How do you grip a protein surface where oily rings sit side by side with histidines and charged groups? This site on a DinB-like domain-containing protein from Paenibacillus poses that problem: covering a nonpolar side chain is usually favorable, but taking water away from a polar one has a cost. Our binder is a helical miniprotein of 76 residues.

The target sequence: MKAVNRVQKNSLIASFHEWHDWIRRWSMQQNAPWDQPIAEGKWTAREMVCHMMRWDRYFWEGAISIIASGEKEQIQIQHLDYDLFNEAAREYARKISTEELMQETLKYRELIIRSLYELVDEDWSYPYKGLDGNPFTLQSYVEDFIWHDRHHMKQLESMQQLEA

The starting binder: SAEVAADLARLRRNTAQTEQLVAVDGDKVTERIRDEAERLVREGKAALAAEEDDEDVLEDLLERLFLIRFSFGSLG

The predicted pose of the binder on its target:
């Protein structure tokens, strides 16, 4: 089993932290365009940020918090229909205020990041198992979500390019 | 561009992953999820063969391939 070294771990956590700092700054801009679609026919920024938060919450509650508590045997992630999950996130975005959305967005990412720093290097490549028996590793999770974060940050940047 | 090249490399990996999931676990998910995954594999292969260079097209396909994996659960 190949462990992630300390330098790789710290680099991955720094990249994973990028969304947290970026979206906080984005939300502080004057007249942040929360209700504008990220592109024609797409979700609004509010819905997209809520989508990001709900996936962080899902992995925090179902995996990361359990791993951080010292459990090796069973995490609670399992098969789900991603379209239904994402639609529920869009519906949730309509039920909460922007302030609540940002509080939750920063909260869950911070909880995950703190746990990632505290877990030993060996835990990063350990094949935790979900309810369906599928393997889950912290390294793969973080790498996948760094890509996903950047994908959506590009969309938020592009939506604001030009009303000139 | 460097971003298109990186996206095509990721598309090759994600398309192959999804194809493997369909082959191994396709009978363990709903027909809707299986059909969607099969369609995404076909679209991924077509984009690779065409050397697709529209980043918006590539990024959209990549996100759907990213998300469909959670519908397999890797899987029961």
């Amino acid at each position: 089993m190949k462990a992630v070294n300390r330098v790789q771990k710290n680099s991955l956590i720094a990249s994973f932290h990028e969304w947290h700092d970026w979206i906080r700054r984005w939300s502080m801009q004057q007249n942040a365009p929360w209700d504008q679609p990220i592109a024609e026919g797409k979700w609004t920024a509010r819905e997209m940020v809520c989508h990001m938060m709900r996936w962080d919450r899902y992995f925090w509650e179902g995996a990361i918090s359990i791993i951080a508590s010292g459990e090796k045997e069973q995490i609670q992630i399992q098969h789900l229909d991603y379209d239904l999950f994402n639609e529920a996130a869009r519906e949730y975005a309509r039920k909460i205020s922007t302030e609540e959305l940002m509080q939750e967005t920063l909260k869950y990412r911070e909880l995950i990041i703190r746990s990632l720093y505290e877990l030993v290097d060996e835990d990063w490549s350990y094949p935790y198992k979900g309810l369906d028996g599928n393997p889950f590793t912290l390294q793969s999770y973080v790498e996948d979500f760094i890509w996903h974060d950047r994908h959506h940050m590009k969309q938020l940047e592009s939506m604001q390019q030009l009303e000139a | 561009s460097a971003e298109v090249a990186a996206d095509l490399a990721r598309l090759r990996r994600n398309t192959a992953q999804t194809e493997q999931l369909v082959a191994v676990d396709g009978d363990k998910v709903t027909e809707r999820i299986r059909d969607e995954a099969e369609r995404l594999v076909r679209e991924g292969k077509a984009a690779l063969a065409a050397e697709e260079d529209d980043e918006d097209v590539l990024e959209d396909l990549l996100e759907r391939l990213f998300l469909i994996r959670f519908s397999f659960g890797s899987l029961g």

Each round makes one change to the running best, initially the starting binder. All structures and outcomes here are computed, and none has been checked by experiment.

## Round 1: E63Y

Problem: What happens when E63Y puts an aromatic ring in place of an acid on the binder's third helix?

Solution: Predicted affinity holds level, so the starting design stays. E63 hydrogen-bonds to target H148, H151 and H152, whereas tyrosine packs against all three and W147. The new packing may just offset the lost bonds and a few contacts that disappear elsewhere.

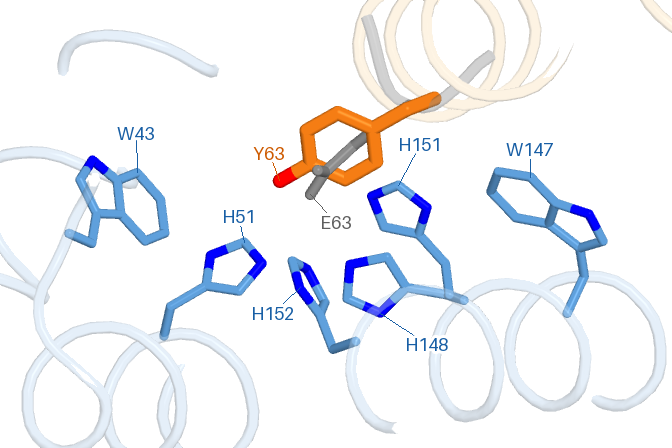
E63Y beside target W147, H148, H151 and H152, with the old side chain gray, the new one orange and target residues blue. The close-ups each come from a single predicted structure, whose polar contacts are dashed; the text follows the consensus of the predictions, so the two can differ.

## Round 2: S71P

Problem: How does a proline late in helix 3, S71P, affect the design?

Solution: There is little difference in predicted affinity, and serine stays. S71 makes hydrogen bonds with target H79, L80 and Y82. With proline the binder shifts, and the ring rests against target I77, Q78 and F136, apparently an even exchange of polar contacts for packing.

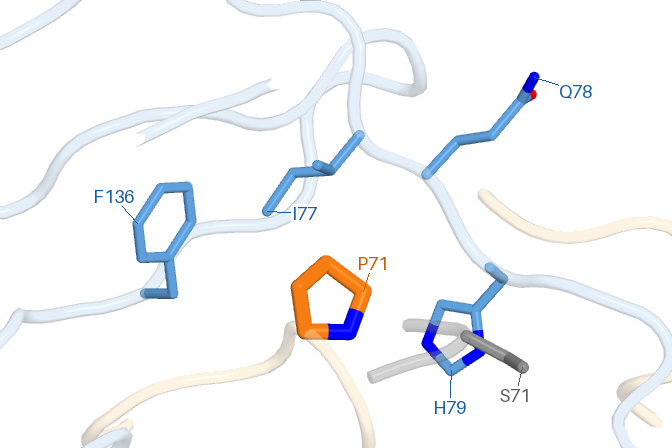
S71P near target I77, Q78, H79 and F136, with the old binder laid onto the new pose.

## Round 3: L67M

Problem: L67M trades a branched side chain on helix 3 for a longer, flexible one. What follows?

Solution: Predicted affinity rises, making this the running best. Leucine touches target W55 and Y82; methionine keeps both and also reaches H51 and H148. Its flexibility and polarizable sulfur probably help it settle among these rings.

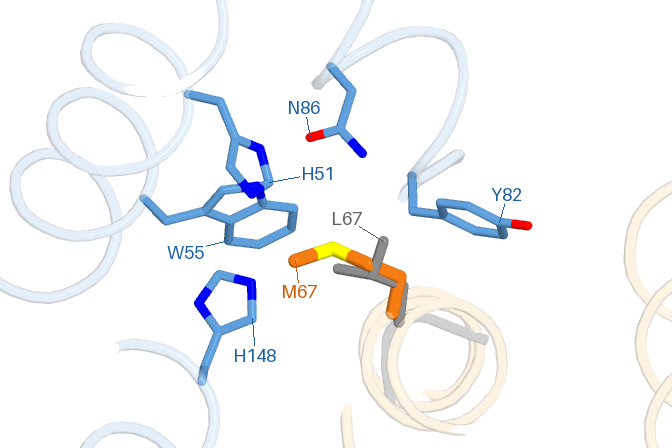
L67M among target H51, W55, Y82 and H148.

## Round 4: E36F

Problem: What does E36F, from acid to nonpolar ring, do on helix 2?

Solution: The change is dropped because predicted affinity falls. Glutamate hydrogen-bonds to target Y82, while phenylalanine can only lean against it. The polar bond seems to be worth more here than contact between rings.

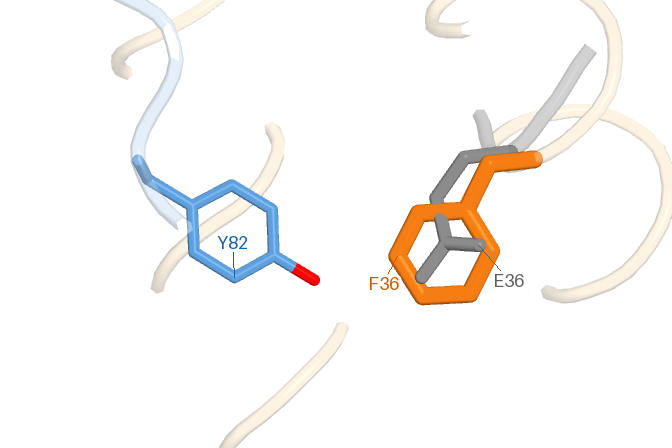
E36F next to target Y82.

## Round 5: M67N

Problem: How does position 67 respond to a short amide, M67N?

Solution: Predicted affinity falls, and methionine remains. Of its target partners H51, W55, Y82 and H148, asparagine retains only Y82. It is likely too short and too polar to fill this aromatic pocket.

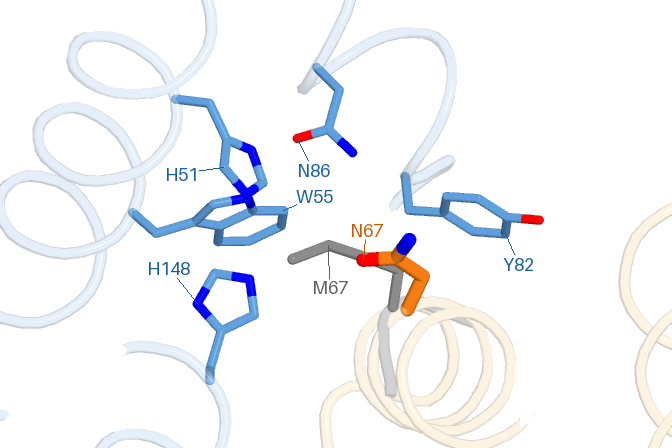
M67N with target H51, W55, Y82 and H148.

## Round 6: L62H

Problem: What comes of L62H, which places a polar ring on helix 3?

Solution: Predicted affinity falls sharply, so leucine is kept. Both side chains lie against target W147, so the contact alone does not explain the gap. Plausibly, leucine covers the tryptophan cheaply, while histidine must give up favorable bonds to water.

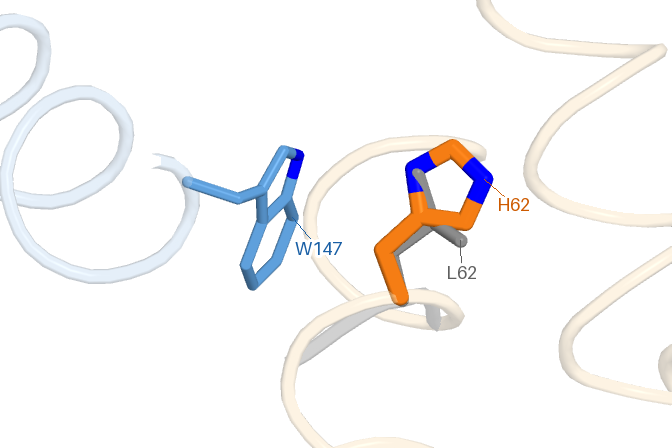
L62H beside target W147.

## Round 7: F70L

Problem: F70L replaces a ring on helix 3 with a smaller aliphatic group. Which way does the prediction go?

Solution: Predicted affinity rises, and F70L joins L67M in the running best. Leucine keeps phenylalanine's contacts with target W55 and F59 but loses F145. Meanwhile, binder S71 regains a backbone hydrogen bond to target L80, lost in round 3, and binder D25 bonds to target H79. The smaller residue may let its neighbors sit better.

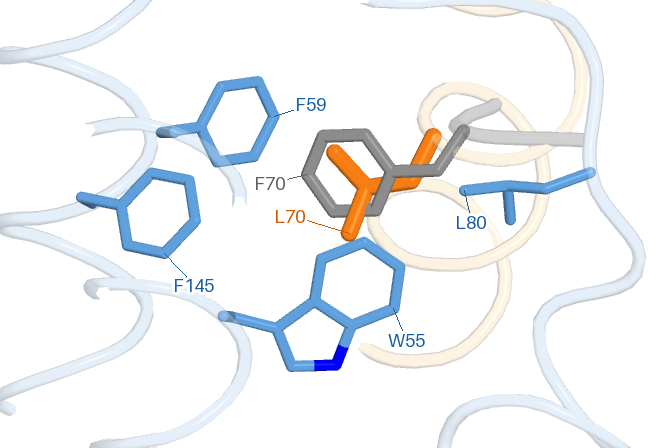
F70L among target W55, F59, L80 and F145.

## Round 8: L62K

Problem: What is the effect of a long, positively charged side chain at position 62, L62K?

Solution: A steep fall in predicted affinity leaves leucine in place. Lysine still touches target W147, as histidine did. Together, the two variants suggest that this spot needs a fully nonpolar partner.

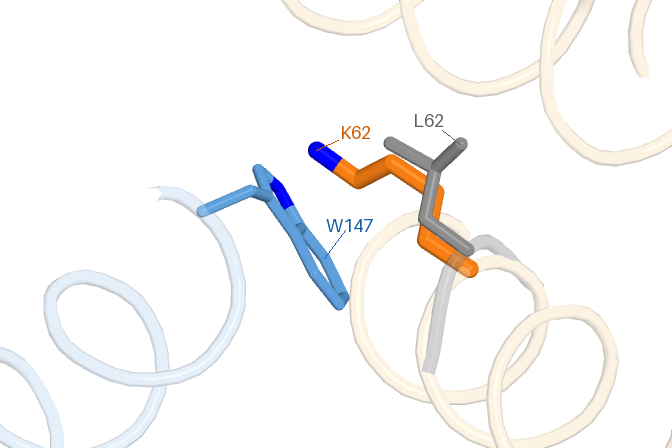
L62K next to target W147.

## Round 9: E63R

Problem: Does reversing a charge on helix 3 with E63R matter?

Solution: Predicted affinity hardly moves, and the running best stands. Arginine packs against target H151 but lacks glutamate's hydrogen bond to it and its contact with target W147. Some packing appears elsewhere, and the negative charge at 63 seems dispensable.

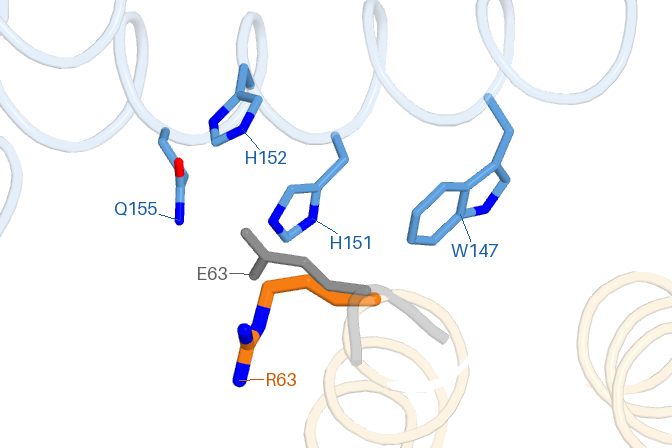
E63R near target W147, H151 and H152.

## Round 10: S71F

Problem: What if S71F swaps the small serine on helix 3 for a large aromatic residue?

Solution: Predicted affinity falls a long way, and the change is discarded. Serine's hydrogen bonds to the backbone of target L80 and Y82 give way to packing against Q78, H79, Y82 and N134. The binder shifts, losing the bonds from its D25 to target H79 and N134 and the salt bridge from its R10 to target D144. Since proline was tolerated earlier, bulk is a likelier cause than the missing hydroxyl alone.

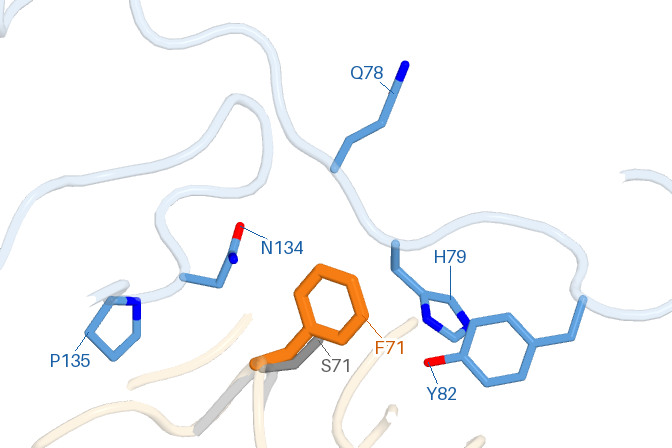
S71F near target Q78, H79, Y82 and N134, with the old binder laid onto the new pose.

## Round 11: E63Y

Problem: How does E63Y fare in a binder that now carries L67M/F70L?

Solution: This time predicted affinity rises, and the running best becomes E63Y/L67M/F70L. Tyrosine again packs against target W147, H148, H151 and H152. The glutamate it replaces, however, now hydrogen-bonds only to H151, compared with three histidines in round 1, so there may be less to lose. A change's value can depend on its neighbors.

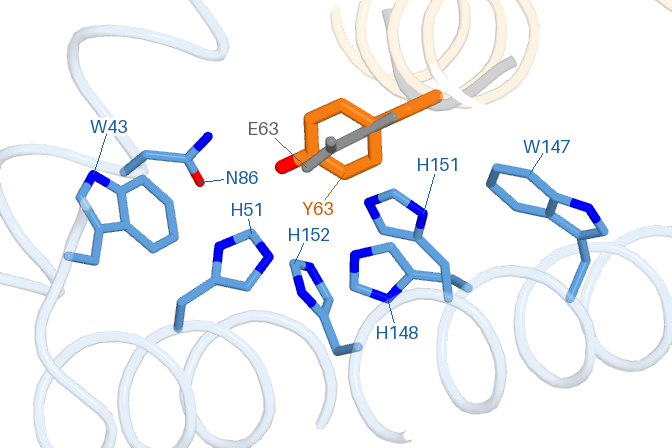
E63Y among target W147, H148, H151 and H152.

## Round 12: R69K

Problem: Does it matter which positive residue sits at position 69 on helix 3, as R69K tests?

Solution: Predicted affinity is essentially unchanged, and arginine stays. Either residue forms a salt bridge with target D144, suggesting that the charge counts for more than the shape of the group carrying it.

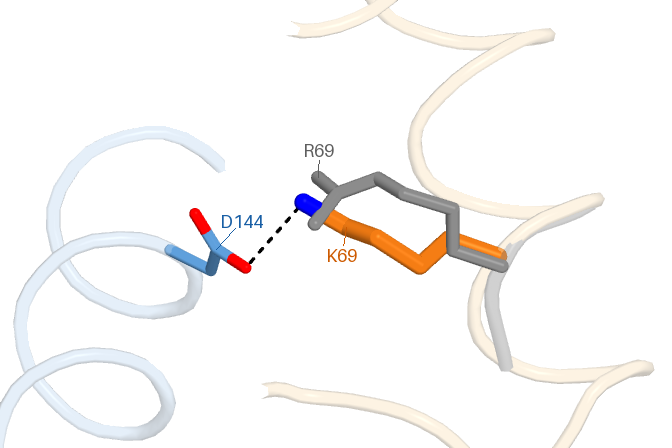
R69K beside target D144.

## Round 13: G76A

Problem: What does G76A do by adding a methyl group to the binder's last residue?

Solution: Predicted affinity stays about level, so glycine is retained. Glycine only grazes target P135, T137 and S140, while alanine packs against P135. A small contact at a chain end probably adds little.

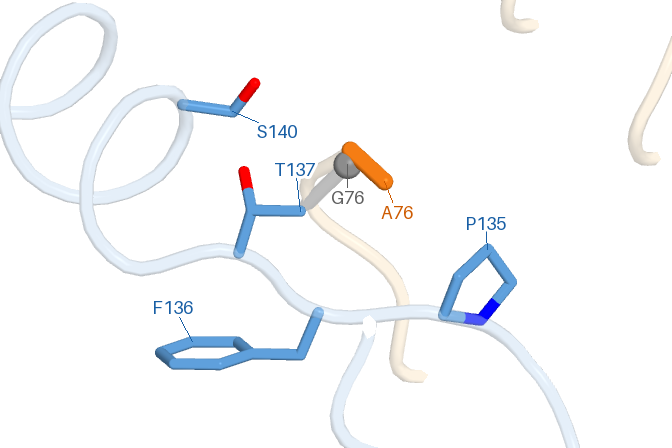
G76A near target P135, T137 and S140.

## Round 14: K28F

Problem: K28F exchanges a charge for a ring at the end of helix 1. What results?

Solution: Predicted affinity shows no real movement, and the change is set aside. Lysine just brushes target H79. The variant hydrogen-bonds to that histidine through its backbone, an interaction that makes no direct use of the new ring.

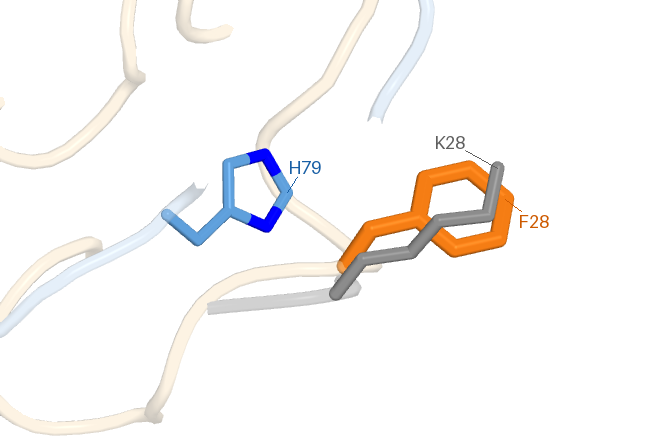
K28F next to target H79.

## Round 15: D7Y

Problem: How does the binder respond to D7Y, early in helix 1?

Solution: With predicted affinity much the same, aspartate stays. It has only slight contact with target W147, whereas tyrosine hydrogen-bonds to target K154. Elsewhere, binder L75 loses its backbone bonds to target P135 and T137 and its packing with F136, which may cancel the gain.

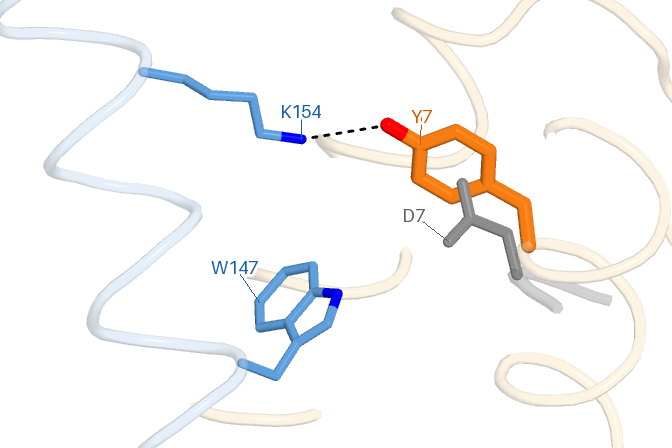
D7Y with target W147 and K154.

## Round 16: F72N

Problem: What happens when F72N turns a large nonpolar residue late in helix 3 into a small polar one?

Solution: Predicted affinity falls heavily, and phenylalanine remains. Both residues make a backbone hydrogen bond to target N134, so their direct contacts offer no explanation. Elsewhere, some contacts form, but binder D25, M67 and S71 lose interactions with target H79, H148 and L80, respectively. The ring may help hold the binder in shape.

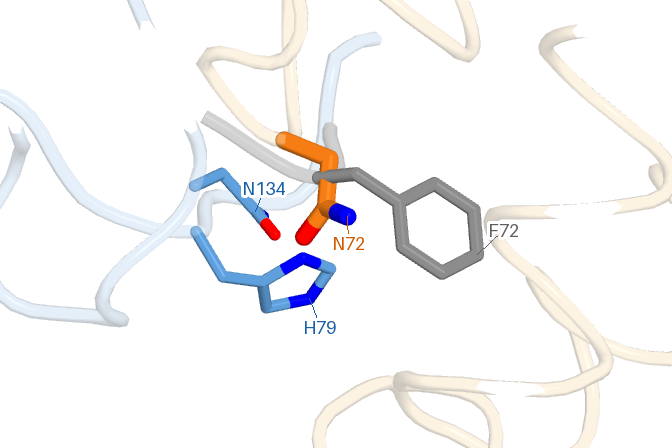
F72N near target H79 and N134.

## Round 17: G76I

Problem: What does a branched hydrophobic residue at the binder's tail, G76I, bring?

Solution: Predicted affinity is about even, leaving the running best as it is. Unlike glycine, isoleucine packs against target P135 and makes a backbone hydrogen bond to S140, though binder L75 loses contact with target D144. As with alanine, extra contact here seems to count for little.

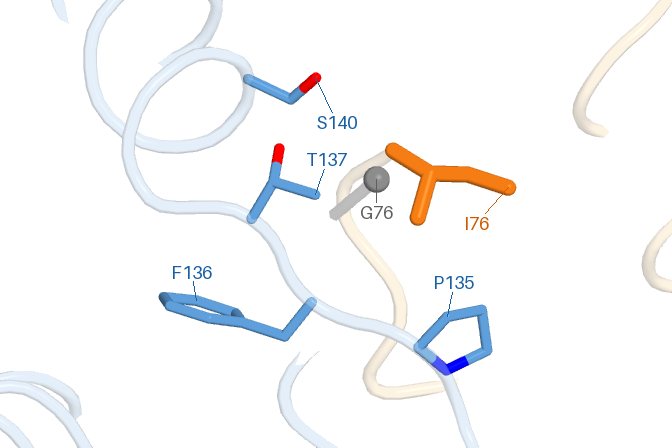
G76I beside target P135, T137 and S140.

## What this target wants

The best design overall is E63Y/L67M/F70L, with a confidently modelled interface and predicted affinity far above that of the start.

Its sequence: SAEVAADLARLRRNTAQTEQLVAVDGDKVTERIRDEAERLVREGKAALAAEEDDEDVLEDLLYRLFMIRLSFGSLG

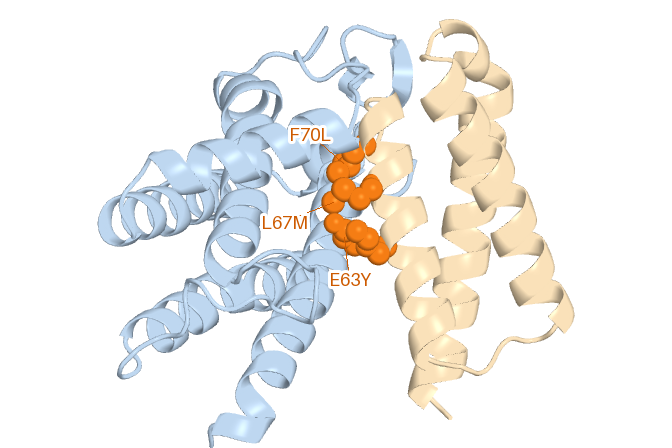
The final complex, with the target pale blue, the binder pale orange and the side chains of E63Y/L67M/F70L as orange spheres.

The predictions favor a binder whose third helix fits closely against the target's aromatic residues and histidines. That means nonpolar leucine at 62 against target W147, flexible methionine at 67 among target H51, Y82 and H148, and leucine in preference to phenylalanine at 70 against target W55 and F59. With M67 and L70 present, tyrosine is favored at 63, where it spans target W147, H148, H151 and H152.

Polar contacts surround this core. The models favor a hydrogen-bonding glutamate at binder position 36 for target Y82 and a compact residue at 71 beside the target's L80 loop. Either arginine or lysine at 69 pairs with target D144. Binder F72 is worth keeping, although its role is uncertain, while the changes tried at 7, 28 and 76 make little difference.

The changes to avoid, by these predictions, are polar or charged residues at 62, a short amide at 67 or 72, and phenylalanine at 36 or 71.